The target is a HIRAN domain-containing protein from Massilia, possibly a single domain of it.

Target sequence: MRDEVPKISGPGYYRINVAGESFYRDSLIRICGPRREDGVNIETYAELVLQDDNPYDKFAVQVWIDGHQVGHLPRESARAFRRIVRYGQLSQHERFKCAAVIRGGWDRGAGDHGDYGVRLDLPQDDD

Starting nanobody, numbered sequentially like the target: DVQLVESGGGSVQAGGSLRLSCAASGRTLSDYIMAWFRQAPGKEREFVVAILWEFGLTSYADSVKGRFTISVDNAKDTVYLQMNSLKPEDTAVYYCAARRSSFSSSGDYVYWGLGTQVTVSS

Predicted starting complex, target first:
Amino acid sequence: MRDEVPKISGPGYYRINVAGESFYRDSLIRICGPRREDGVNIETYAELVLQDDNPYDKFAVQVWIDGHQVGHLPRESARAFRRIVRYGQLSQHERFKCAAVIRGGWDRGAGDHGDYGVRLDLPQDDD
Amino acid sequence: DVQLVESGGGSVQAGGSLRLSCAASGRTLSDYIMAWFRQAPGKEREFVVAILWEFGLTSYADSVKGRFTISVDNAKDTVYLQMNSLKPEDTAVYYCAARRSSFSSSGDYVYWGLGTQVTVSS
């Protein structure tokens, strides 16, 4: 059994937005702590998990932080990522690691609040 | 722009069923979260259910879990809300709404239908 999780590095700009964080608000609060007036800016790592059995999109890629799912790669990012896995001869792996940042999560009272957002540092097709 | 048109509302006795439809037009919806909200007279609009179109993730309000089911038909660009075991408390105008699936500063839904009335009699 392989225990190593390959790291995939992008250019350092954190350009890939995670989709569907709003379905995982409780997990993001557990990761980040309670909302703060100025929000958060937390550098961390995400695990990317290939979800070949997704009934809606067989190329889906889940995004996990600290053992909690926080979303998916957007459709086109998932396909680009799967091309990297195939062309990099990494197809034996189902899990990968990349740099991530969590931002948002502010609460200033009087309805002035925002959700947490996750951004990833992954290669894009033009990289 | 996304345009959303609801249909399927009506009157039904308690315990009955209705199926709402929300036809979406204008763009491919793979990047969207679709939702149903409802507003009863004299109350604030409340969340009912959402689905992440591309991946089929759903989130239901506790008051409707086990009774309501959201689904999408990608071929018809349509979202459905199957409402079973209806109660008088489900009486409201039901709105279809959409937002992009990626984080935004406010998290607000930006596209809204005009709504369809659901009335559940005792």

All structures and outcomes here come from computer prediction, and none from an assay.

The first variant, L52D with S105Y, comes out far behind the starting design in the prediction. The starting design therefore remains the template, the best design so far, on which each variant is built. Binder L52, in CDR2, rests against target F23, while S105 in CDR3 only grazes target W106 and G114. The variant cannot be placed reliably on the target. A charge beside an aromatic ring is a plausible cause, though the tyrosine may contribute.

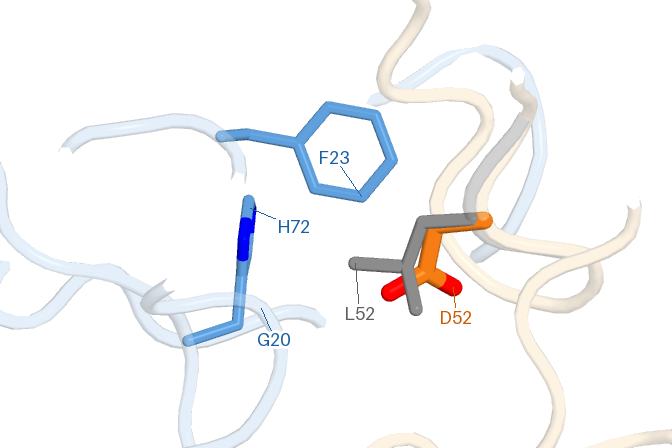
L52D laid onto the earlier design's pose near target G20, F23 and H72, with the old side chain gray, the new one orange and target residues blue. These views use one predicted model apiece and draw its polar contacts as dashes; the text follows the consensus of the predictions, so the two can differ.

F55Y with G56I is predicted to be strongly deleterious. In the template, binder F55 lies against target D57, A60 and H72, and G56 skims target Y56. No dependable pose emerges. The added hydroxyl may not fit, or CDR2 may need glycine's flexibility.

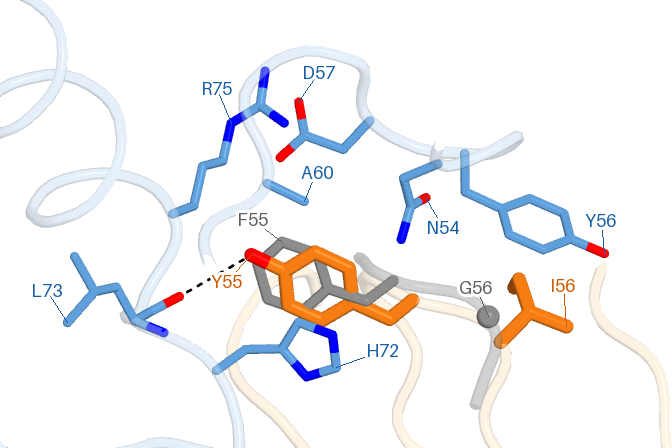
F55Y and G56I with target N54, Y56, D57, A60 and H72.

L57P with S102D is predicted to bind better, and it becomes the template. Proline keeps the leucine's contacts with target F23, Y24 and H72, and binder F55 now reaches target L73. In CDR3, D102 brushes target N17, V18 and E21, much as serine does. Proline may stiffen CDR2 while still offering the aromatic rings a nonpolar surface, but neither substitution is tested alone.

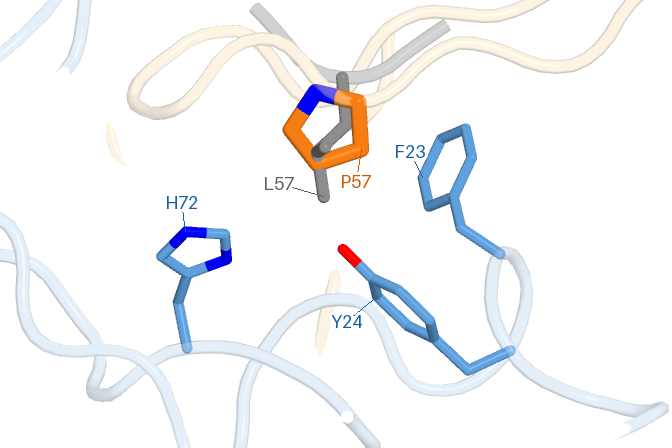
L57P with target F23, Y24 and H72.

W53M with E54K is expected to give a much weaker binder. Binder W53 has little contact with target Y56, whereas E54 forms a salt bridge with target R75, despite lying near the negative target D57. The variant's position is uncertain. Lysine could be repelled by R75, and losing the tryptophan could also unsettle the loop.

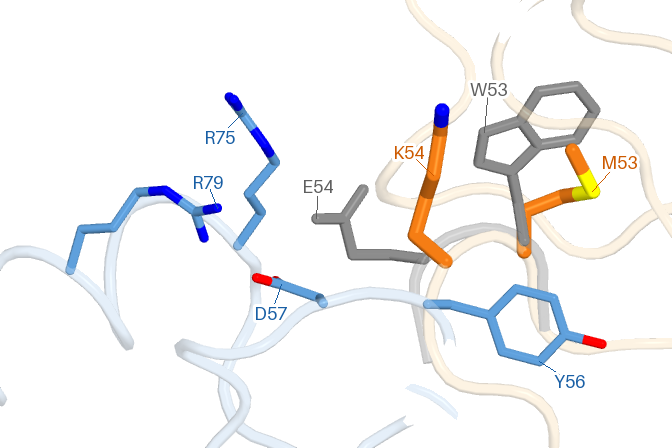
W53M and E54K with target Y56, D57, R75 and R79.

S30H comes out ahead in the prediction and is carried forward. This CDR1 position touches target R75 both before and after the substitution. Histidine may give the arginine a broader surface to lie against, although the contacts do not establish this. The gain comes even as binder R99 moves near the similarly charged target R25.

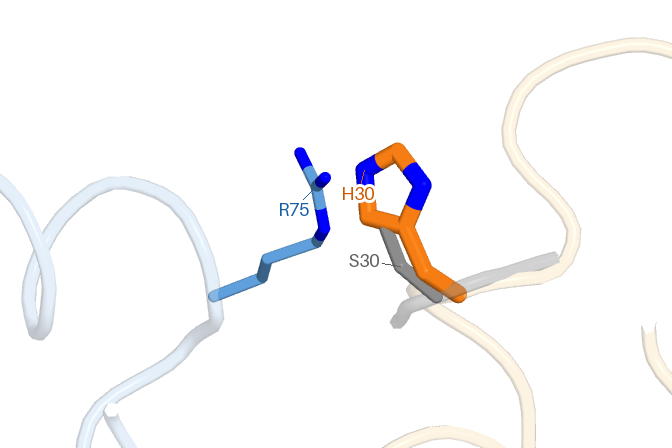
S30H with target R75.

Combining T58I and S101G is predicted to make binding much worse. Binder I58 stays at the fringe of target F23 and also grazes target Y56. G101 keeps the serine's backbone hydrogen bond to target G20. Binder L52 shifts from target G20 to A19, I51 meets target Y56, and D31 gains a hydrogen bond to the target R75 backbone. These contacts do not explain the loss, though glycine might loosen CDR3.

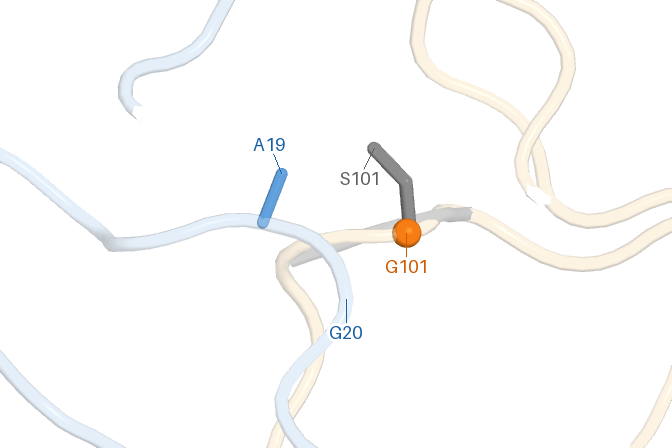
S101G with target A19 and G20.

F55H alone falls far behind the template in the prediction. Histidine retains the backbone hydrogen bond to target N54 and the contact with target H72, but loses target D57, A60 and L73. Neighbouring binder E54 also packs less closely with target D57 and R75, and new contacts from binder D31 to target P74 and R75 do not compensate. The site appears to prefer phenylalanine's larger, nonpolar ring.

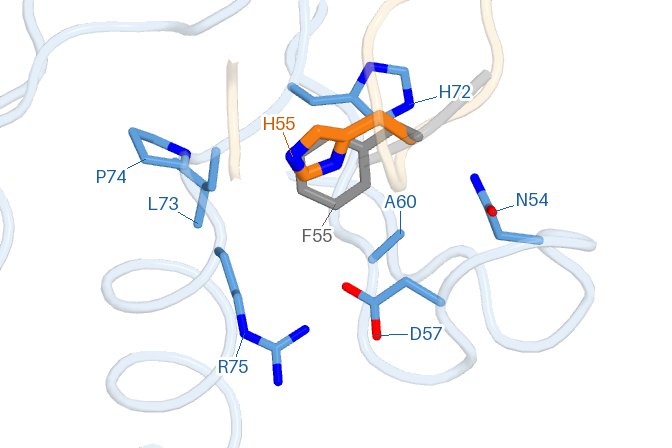
F55H with target N54, D57, A60, H72 and L73.

The substitution T58P is predicted to be highly deleterious. Binder T58 hardly meets target F23, yet the variant has no convincing pose. Proline removes a backbone NH and restricts the chain, so it may distort the segment that presents binder P57 and S59 to the target.

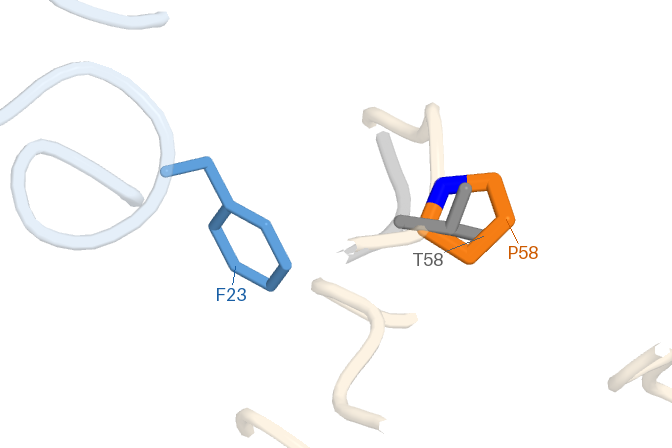
T58P laid onto the earlier design's pose beside target F23.

With E54L and T58I, the nanobody is expected to be a far weaker binder. Leucine still touches target D57 and R75, and it removes the charge clash with D57, but it cannot form the salt bridge to R75. Binder I58 remains peripheral, and L52 loses target G20. A nonpolar group may suit these charged neighbours poorly, but T58I also appears in an earlier setback and could be responsible.

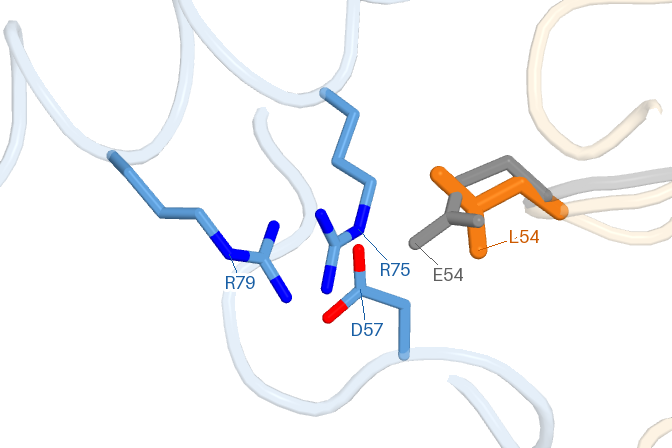
E54L with target D57, R75 and R79.

A50L is predicted to bind far worse. Binder A50 sits directly against target F23, and with leucine there the complex cannot be modelled with confidence. The likely reason is crowding: alanine's methyl group leaves room for the ring, and a longer side chain may occupy that space.

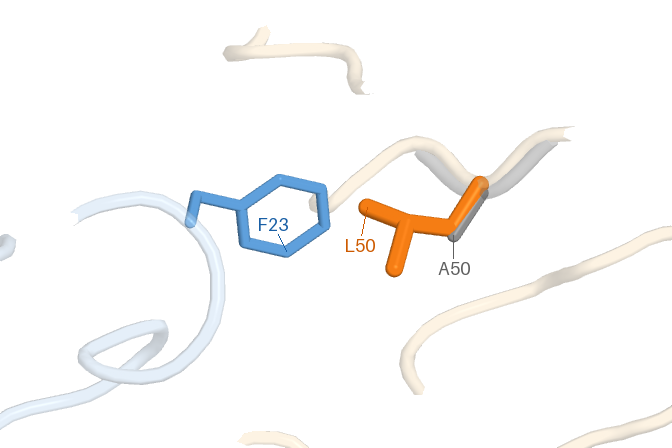
A50L laid onto the earlier design's pose beside target F23.

The prediction puts I51W far behind as well. Binder I51 makes only slight contact with target F23 and Y56, and the variant has no reliable placement. This position usually points into a nanobody's core, so tryptophan may disturb the support beneath CDR2.

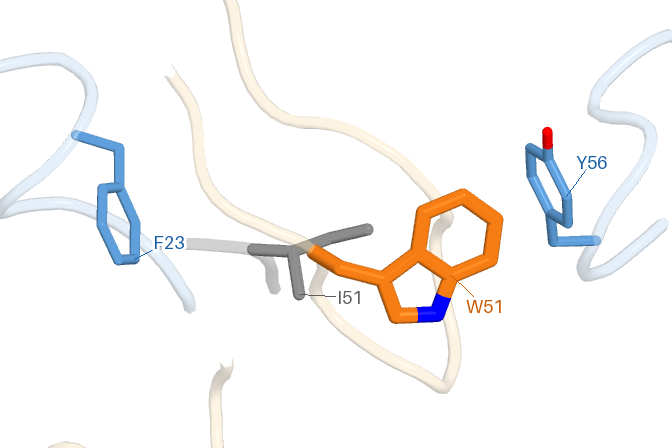
I51W with target F23 and Y56.

L52V with F103Y is expected to weaken binding greatly. In the template, binder L52 covers target G20 and F23, while F103 in CDR3 lies against target G104, Y116 and G117. The variant's pose is unresolved. The shorter valine may fit F23 less well, or the tyrosine hydroxyl may be hard to accommodate.

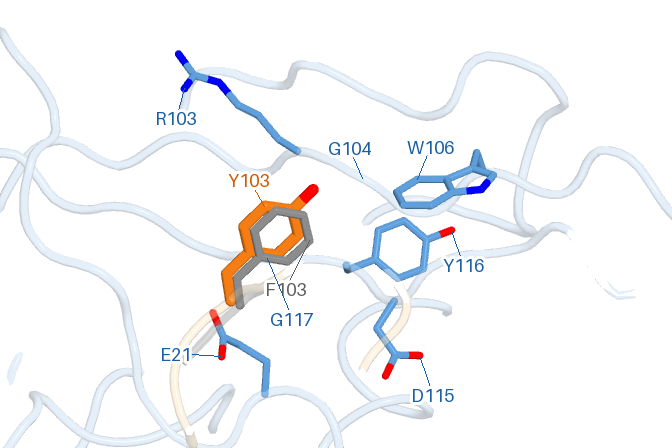
F103Y with target G104, W106, Y116 and G117.

Pairing I51L with F103Y is also predicted to be strongly deleterious. Binder Y103 keeps target Y116 and G117 but loses G104. L51 no longer grazes target Y56, and L52 loses target G20. Binder D31 gains a hydrogen bond to the target R75 backbone and R99 leaves target R25, without rescuing the variant. Two setbacks cast suspicion on F103Y, but neither isolates it.

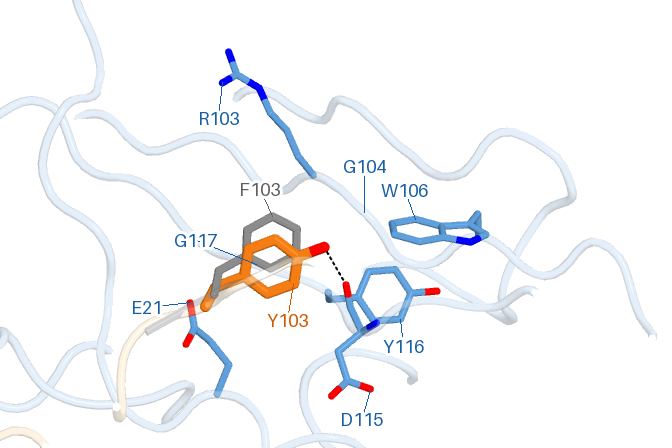
F103Y with target E21, G104, Y116 and G117.

H30S with S101G comes out far behind in the prediction. Binder S30 still touches target R75, and G101 still hydrogen bonds to the target G20 backbone. Binder D31 gains contacts with target P74 and R75, and R99 moves away from target R25, so the contacts offer little explanation. Undoing S30H probably costs something, and the repeated setback with S101G hints that serine helps shape CDR3.

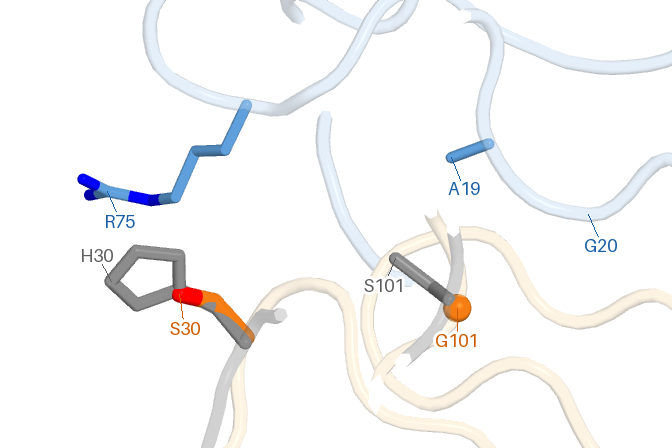
H30S and S101G with target A19, G20 and R75.

E54D with F103T is expected to be a stronger binder and becomes the template. The shorter binder D54 still touches target R75, giving up the salt bridge but also withdrawing from the negative target D57. T103 keeps target G117 while releasing G104 and Y116, and binder F55 gains target R75. Reduced repulsion or an easier fit for CDR3 could explain the improvement, and the two cannot be separated.

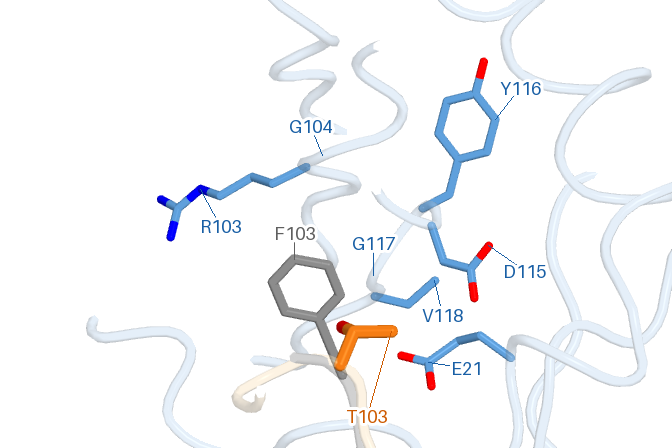
E54D is paired with F103T, which is shown with target G104, Y116 and G117.

L52I with P57K is predicted to bind much worse, leaving the template unchanged. Both binder positions border target F23, with L52 also meeting target G20 and P57 meeting target Y24 and H72. No trustworthy pose is found. Isoleucine branches closer to the backbone than leucine, and lysine brings a flexible, charged chain to an aromatic patch, so either could spoil the fit.

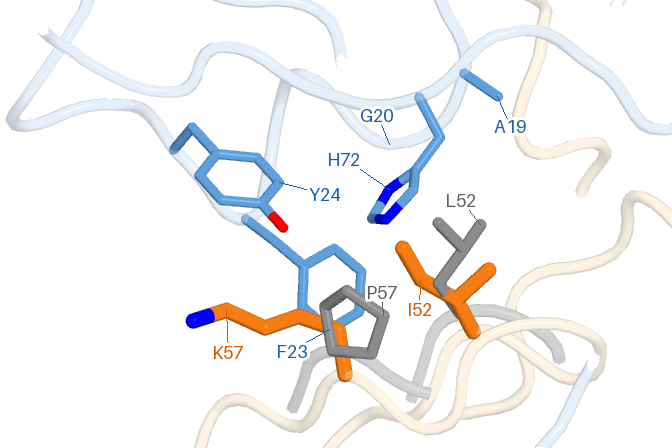
L52I and P57K with target G20, F23, Y24 and H72.

The best design overall carries S30H, E54D, L57P, S102D and F103T. It comes out far ahead of the starting nanobody in the prediction, with a confidently modelled interface.

Final sequence: DVQLVESGGGSVQAGGSLRLSCAASGRTLHDYIMAWFRQAPGKEREFVVAILWDFGPTSYADSVKGRFTISVDNAKDTVYLQMNSLKPEDTAVYYCAARRSDTSSSGDYVYWGLGTQVTVSS

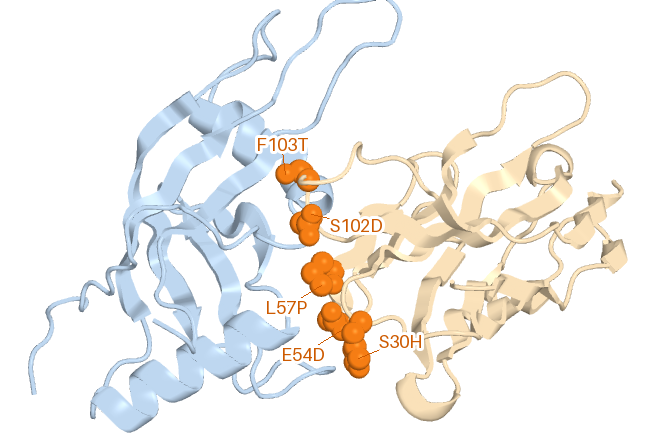
The whole final complex, with the target pale blue, the binder pale orange and the side chains that differ from the start as orange spheres.

The predictions favor a close, largely nonpolar fit around target F23, supplied by binder I33, A50, L52, P57 and S59. Position 50 appears to need a small side chain, and proline suits 57. Leucine is the safest choice at 52, although every replacement there comes with a second substitution. Next to this patch, phenylalanine is favored at binder 55, against target D57, A60, H72 and R75.

Beside target R75, the predictions favor histidine at binder 30 and a short acidic side chain at 54, with no need for a salt bridge. In CDR3, they favor S101 with its backbone bond to target G20, D102 against target N17, and the compact T103 against target G117.

The clearest substitutions to avoid are A50L, I51W, F55H and T58P, each predicted to be very costly alone. Lysine at binder 54 or 57, leucine at 54, isoleucine at 58, glycine at 101 and tyrosine at 55 or 103 are also suspect, on the weaker evidence of paired changes. Binder positions 51 and 58 show that a residue with little target contact can still matter greatly to the predicted complex.